Designing a minibinder against a Micromonospora HD domain protein

The surface this binder covers is a mostly helical patch on an HD domain-containing protein from Micromonospora sp. KC213. Tryptophan, phenylalanine, methionine and isoleucine give it a nonpolar middle, while aspartates and arginines line its edges. Every structure and outcome here is a computed prediction, and nothing rests on measured binding.

The target sequence is: MSWSGTITASCSCWGTGTRRATLTRVDRALLDRALTDTAQVRPLSENIAALLREVSAPPRLAAHLRAVHDVAWQLTEAIVTMYPALRFDREEVLFGAATHDIGKTIHIAELSQPGVRHEQAGYELLIESGVEQRLARFAANHGTWTMPDISTEDLLVSLADKIWKAKRVPDLEDRIIQRICDITGESRWQVFMNLDGLLDRIARGADARLAFQNRYPVA

The starting binder, 90 residues long, is: SDEEDAGLSPGERAKKRAIEALIRQGNSLIRFDGFIQRSAAKTKKKAEDNDGDEEVEEEIAADTAEIAESIEVLPAFTPQLIEDTKEVLA

Modelled complex:
């Protein structure tokens, strides 16, 4: 029987809490710069920035969340202007975009590798930080959009998370188009052209958002 | 990209921007064609799955009419893209 396996399991149990407590001064300064740098992307609200400091988010993650939040801001601003009859909570979408990947604080490898472990971990981290379940849900669900009770806010957070690096997902986009058509009565052609043009314009900023994110280290 | 534009003449920059605009317009047309194809497939599946529900039949008829209208727009869109391409390359 190998007790080295038991030691390995024990070591992994206390890493997340200890890691928050042991962030270096350089990492904190870089996190502060990632949260306050206004060169490329809009700032987060102060309460979300404070939340990211509280959980000791990696600087790269903070920059990433700001980039997706900036896309959500542009997306929702345009949709409110073009389709004011589409009712949704814009602040909820902006919160969701700014926090959707927060669980990568725990699963840092998923900043650069595929994975879904950050989803449940992010939800739990937000709940532990006092965020209500309604707002915390985006951490858990941003990777899927086919559930029967999905909201407009859920769709918009997921869309921002694709468009920030110019990724197009026809199924997700079609679901948003249908929501707009159902409420406005406009033709699917016209709504498609308007949304497609908006997403194309936002996607042209993808290289700049990636460059902004890459200014900040993972750890 | 500003880096790629460095060292280009004014004529070379204008040609580069025009090619990029044509690529964007072509990609928009490709995505629109995809939207038409997905819309038609969804309507076909709705018709196959329907067991005589009159409200569903009305939705199918409305969807079919809108798809037909959308297809009629494609020819007008395509000729304009062709003419714009000719002007850029002249």

From the binder's second helix, F32 rests on target W189 and F192, and F35 lies against target D174, I177, R188 and F192. Binder R31 forms salt bridges with target D196 and D200, binder R38 pairs with target D174, and binder S28 hydrogen-bonds to target D196. Binder R24 and R31 sit near like charges, target R204 and R168 respectively. From the third helix, binder D63 and E66 pair with target R188, and binder V73 touches target W189. Each step mutates the binder, starting from the best design so far.

The first step makes S28T and P79A, and their predicted affinity exceeds that of the starting design. Threonine keeps the hydrogen bond to target D196 and, with a methyl group more than serine, also touches target M193. Position 79, in the third helix, has no lasting target contact. The added packing may help, but the two effects cannot be separated. Both mutations are carried forward.

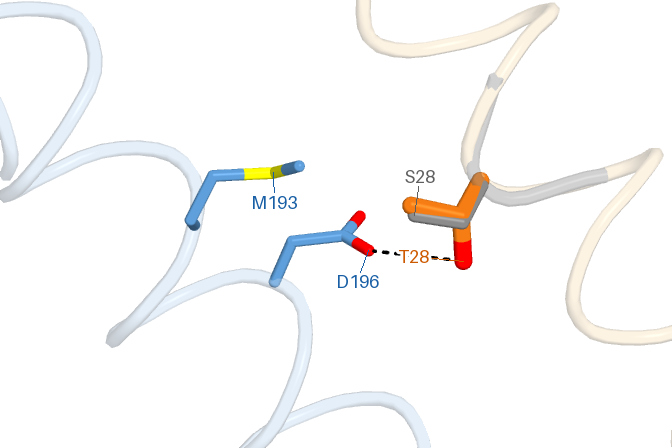
S28T is shown with the old side chain in gray, the new one in orange, and target M193 and D196 in blue. Throughout, dashed lines are the polar contacts of just the one model drawn; only those that persist from model to model count as bonds in the text.

With G52D and Q80E, predicted affinity goes down. Neither position 52, in a loop, nor position 80, in the third helix, holds a contact with the target before or after. The contacts do not explain the loss, and the pair is dropped.

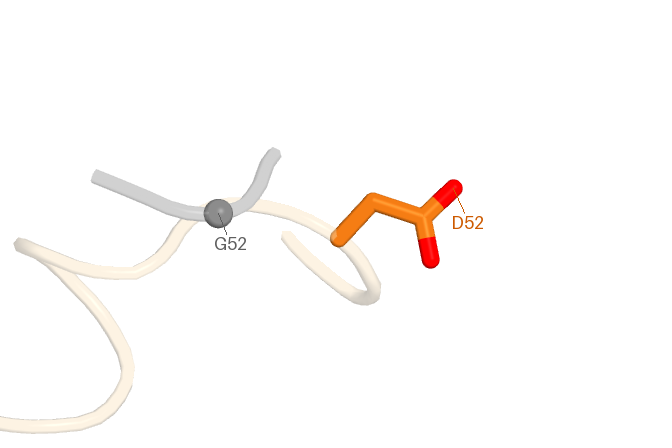
G52D is shown with no target residue near enough to draw.

The variant with F35V and F77I shows greatly reduced binding in the prediction and is discarded. Valine still touches target R188 and F192 but no longer reaches D174 or I177. In the third helix, position 77 trades target M193 for W189, and binder D63 loses its salt bridge to target R188. A small branched residue probably underfills the space at 35, though either mutation could contribute.

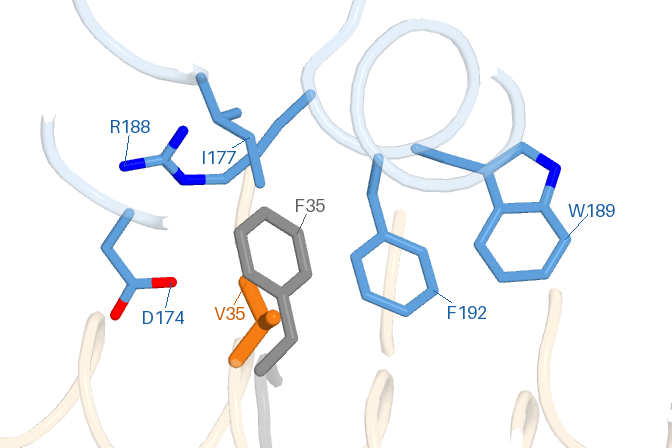
F35V is shown among target D174, I177, R188, W189 and F192.

Next, D33N confers a predicted affinity above that of the best design so far, and it is kept. This second-helix residue makes no stable target contact in either form. Elsewhere, binder E69 gains a hydrogen bond to target W189, while binder T28 leaves target M193. Removing the charge may help indirectly, by changing how the helices settle.

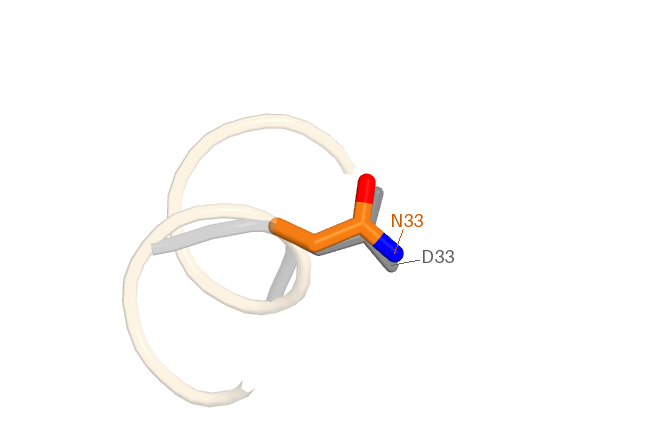
D33N appears with no target residue within drawing distance.

For E55D with T64I, predicted affinity stays about the same. Both third-helix positions lack steady contact with the target, which fits the small consequence of shortening an acid and making a threonine nonpolar. Neither is adopted.

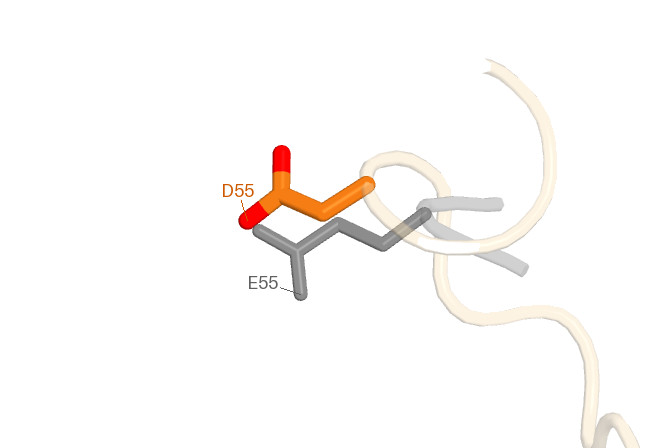
E55D is pictured without target residues, as none lies close enough.

Combining R31K and F35W gives much weaker modelled binding. Lysine retains the salt bridges to target D196 and D200 but leans on F192 instead of R168. Tryptophan touches target D174 and R188 while losing I177 and F192, so its larger ring may fit the nonpolar surface poorly. The cost of the lysine alone is unknown, and both are set aside.

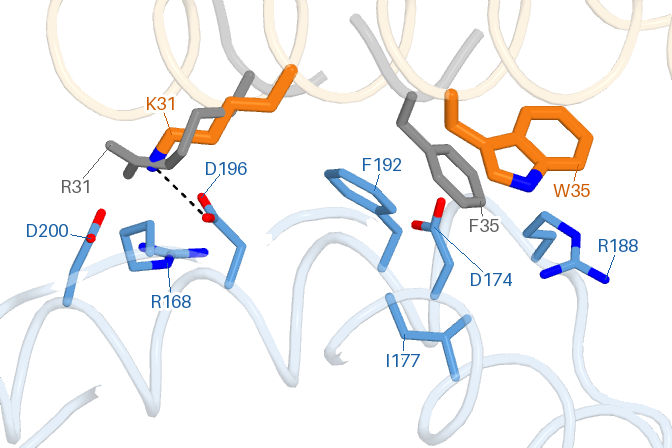
R31K and F35W are shown with target R168, D174, I177, R188, F192, D196 and D200.

The affinity computed for F35L with F77V falls far short of the best design so far, which stands. Leucine keeps target D174, R188 and F192 but misses I177. Valine at 77 moves from target M193 to W189, as isoleucine does, and binder E69 loses its hydrogen bond to that tryptophan. Both replacements are hydrophobic, which suggests that shape and reach matter too.

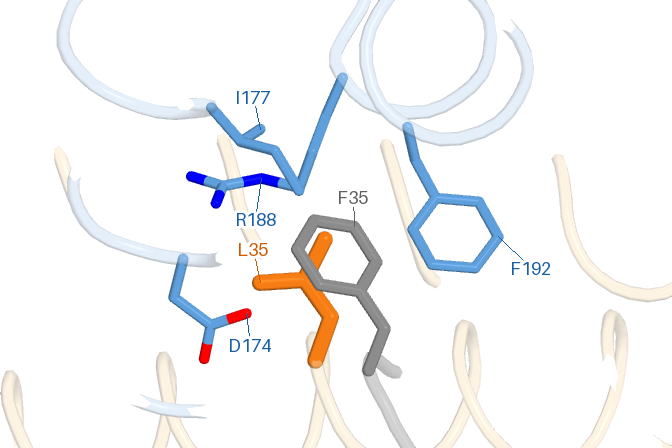
F35L is shown against target D174, I177, R188 and F192.

With R24E and F35Y, predicted affinity is essentially level. Glutamate turns a like-charge encounter with target R204 into a salt bridge, tyrosine preserves all the phenylalanine's contacts, and binder K42 gains a salt bridge to target D174. Exposed ion pairs often yield little because water already solvates their charges well, or a gain here may offset a cost. The pair is not carried forward.

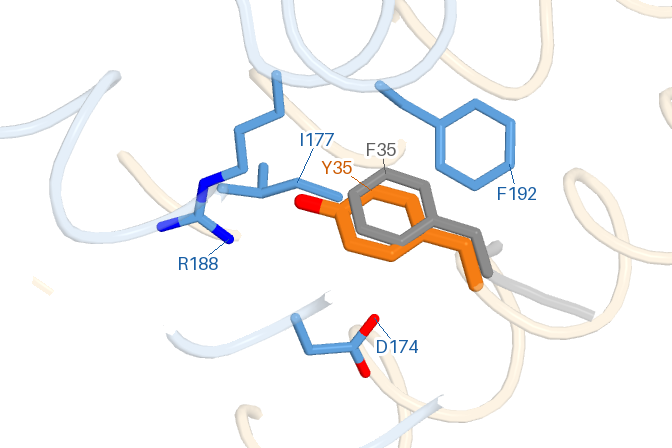
F35Y is shown beside target D174, I177, R188 and F192.

The R38A and S70N variant is predicted to bind far more weakly and is rejected. Beforehand, R38 lies on target P170 and pairs with D174, while S70 only grazes target W189. The variant cannot be placed reliably, so its contacts are unknown. Alanine cannot form that salt bridge, a plausible cause, although the larger asparagine might also interfere.

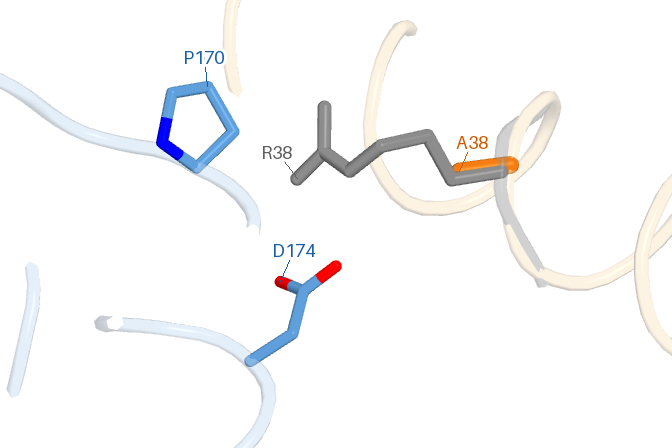
R38A is shown near target P170 and D174, with the variant laid onto the earlier design's pose.

R31H alone gives a predicted affinity that trails the best design so far by a wide margin. Histidine touches target R168 and F192 and hydrogen-bonds to D196, but the salt bridges to D196 and D200 disappear. Binder E69 also loses hold of target W189. A short, mostly neutral ring seems a poor substitute for a long cation, and arginine stays.

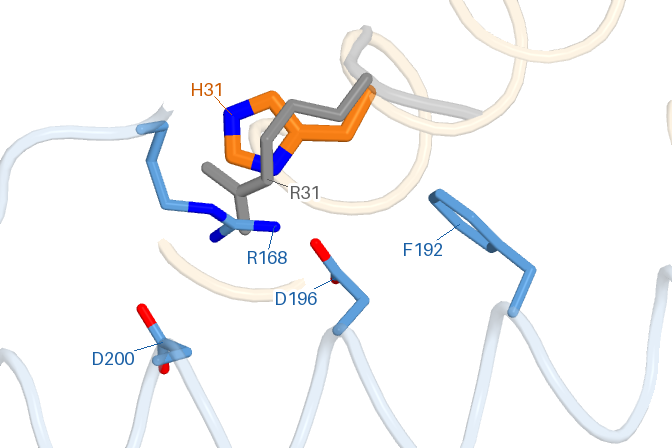
R31H is shown with target R168, F192, D196 and D200.

For S39Y, computed affinity hardly moves. This second-helix serine only brushes target R188, whereas tyrosine lies against it and forms a hydrogen bond. Binder E66 gains a salt bridge to the same arginine. Extra contacts evidently need not improve the prediction, and the serine is retained.

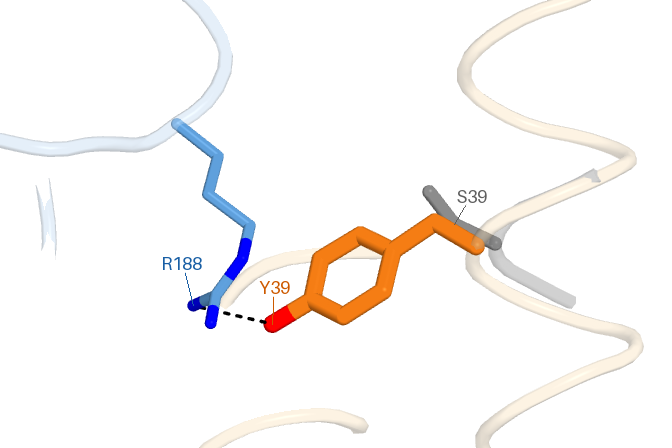
S39Y is shown next to target R188.

The R31Y variant shows sharply reduced predicted binding and is dropped. Tyrosine rests on target R168 and F192 but gives up the salt bridges to D196 and D200. Together with histidine, it suggests that pairing with these aspartates is worth more than relieving the repulsion from target R168.

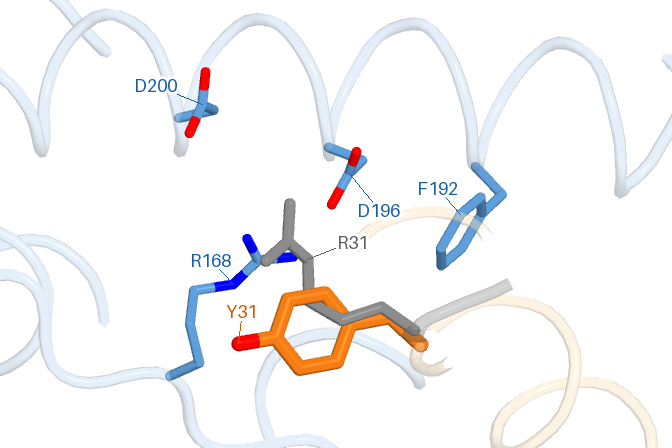
R31Y is shown among target R168, F192, D196 and D200.

The expected affinity with T28I and F32P lies far below that of the best design so far. No trustworthy bound arrangement emerges, so we can only reason from the old contacts. Isoleucine lacks the hydroxyl that bonds to target D196. Proline removes the ring covering target W189, F192 and M193, and it tends to break helices. Neither is kept.

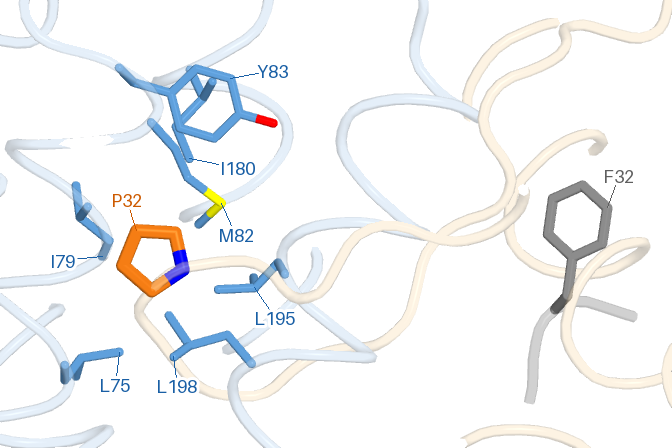
F32P is overlaid on the earlier design's pose, with target residues including I180, L195 and L198.

With I67V and F77L, predicted affinity goes up, and both are carried forward. Position 67, in the third helix, has no persistent target contact. Leucine at 77 stays on target M193, unlike isoleucine and valine. It branches farther from the backbone than they do and suits a helix well, but the contacts do not reveal why this pair improves on the previous one.

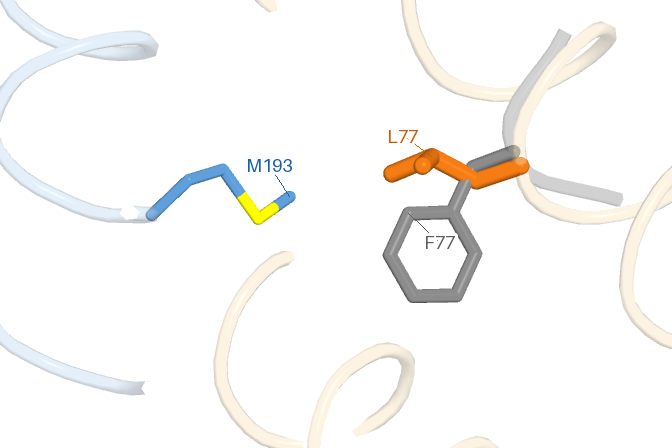
F77L is shown beside target M193.

The variant carrying R31T and F32Y binds much less well in the model and is discarded. Threonine touches target F192 but loses the salt bridges to D196 and D200. Tyrosine keeps target W189 and F192 while losing M193, and binder T28 loses its hydrogen bond to target D196. Given the single mutations at 31, the missing arginine could be explanation enough, so the tyrosine's effect remains open.

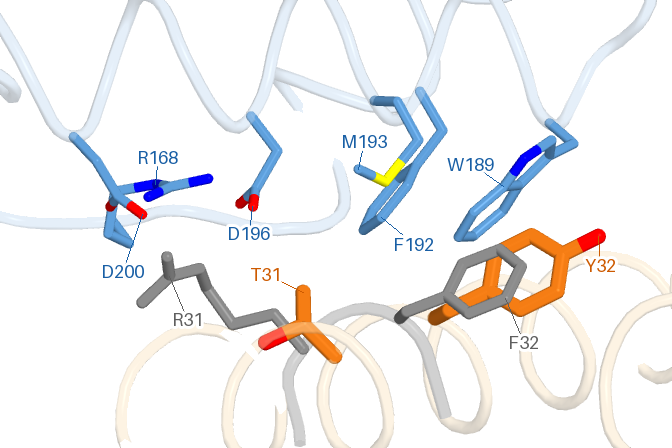
R31T and F32Y are shown with target R168, W189, F192, M193, D196 and D200.

F35M with E69Y confers a predicted affinity far behind the best design so far, and neither is adopted. Methionine touches target R188 and F192 but not D174 or I177. Tyrosine at 69 stays against target W189 without the glutamate's hydrogen bond, and target D200 switches its salt bridge from binder R31 to R24. Poorer packing and lost polar bonding may both contribute.

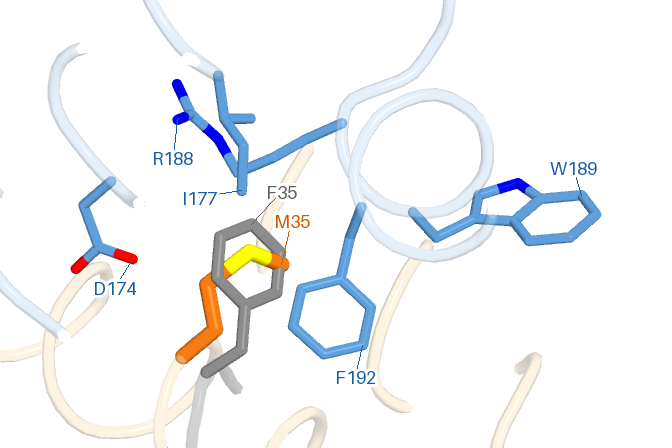
F35M is shown among target D174, I177, R188, W189 and F192.

For F32H with E66Q, predicted affinity drops steeply, and the pair is rejected. Histidine keeps the phenylalanine's neighbours and hydrogen-bonds to target D196, while binder T28 loses its own bond there. Glutamine still bonds to the backbone of target R188 but offers no opposing charge. Binder F35 also slips off target D174 and I177, suggesting that these mutations disturb the fit beyond their own positions.

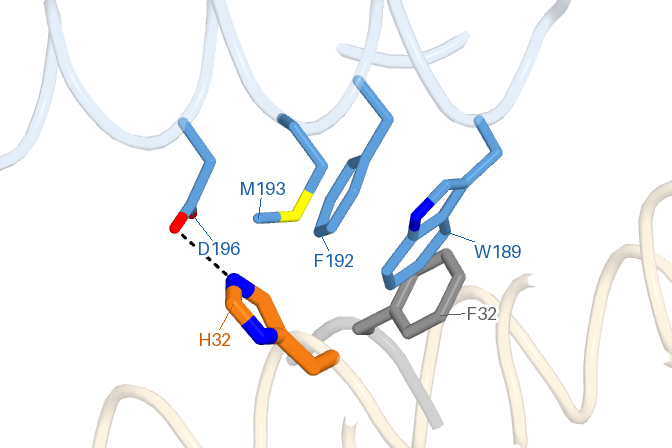
F32H is shown with target W189, F192, M193 and D196.

The best design overall carries S28T, D33N, I67V, F77L and P79A. It is predicted to bind far better than the start, and its interface is modelled with confidence.

Its sequence is: SDEEDAGLSPGERAKKRAIEALIRQGNTLIRFNGFIQRSAAKTKKKAEDNDGDEEVEEEIAADTAEVAESIEVLPALTAQLIEDTKEVLA

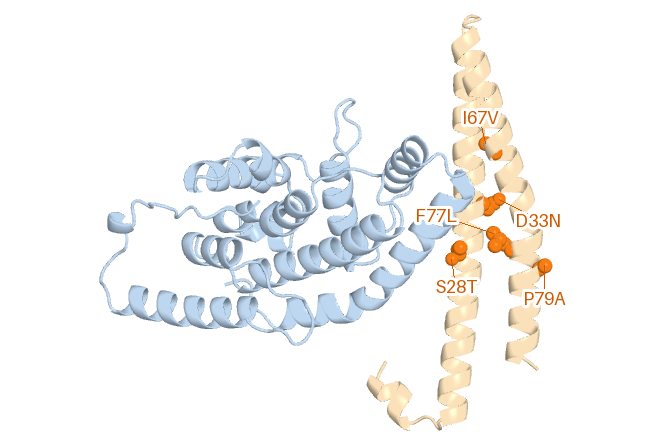
The final complex is shown with the target in pale blue, the binder in pale orange, and side chains that differ from the start as orange spheres.

The predictions favor a binder helix with aromatic rings flanked by long positive side chains. Binder position 31 has the clearest evidence, favoring an arginine that reaches target D196 and D200. Paired mutations support arginine at 38 for target D174, phenylalanine at 32 over target W189, F192 and M193, and phenylalanine, or perhaps tyrosine, at 35 reaching target I177. Around this core, the favored binder has threonine at 28 bonding to target D196, acids at 63 and 66 facing target R188, E69 and V73 against target W189, and leucine at 77 on target M193.

The predictions disfavor designs that lose the positive charge at 31 or 38, put proline or histidine at 32, miss target I177 from position 35, or place isoleucine or valine at 77, although only the effect at 31 is isolated. Added contacts at the rim bring no clear predicted gain, while a change away from the contact surface, such as D33N, can help when the core stays intact.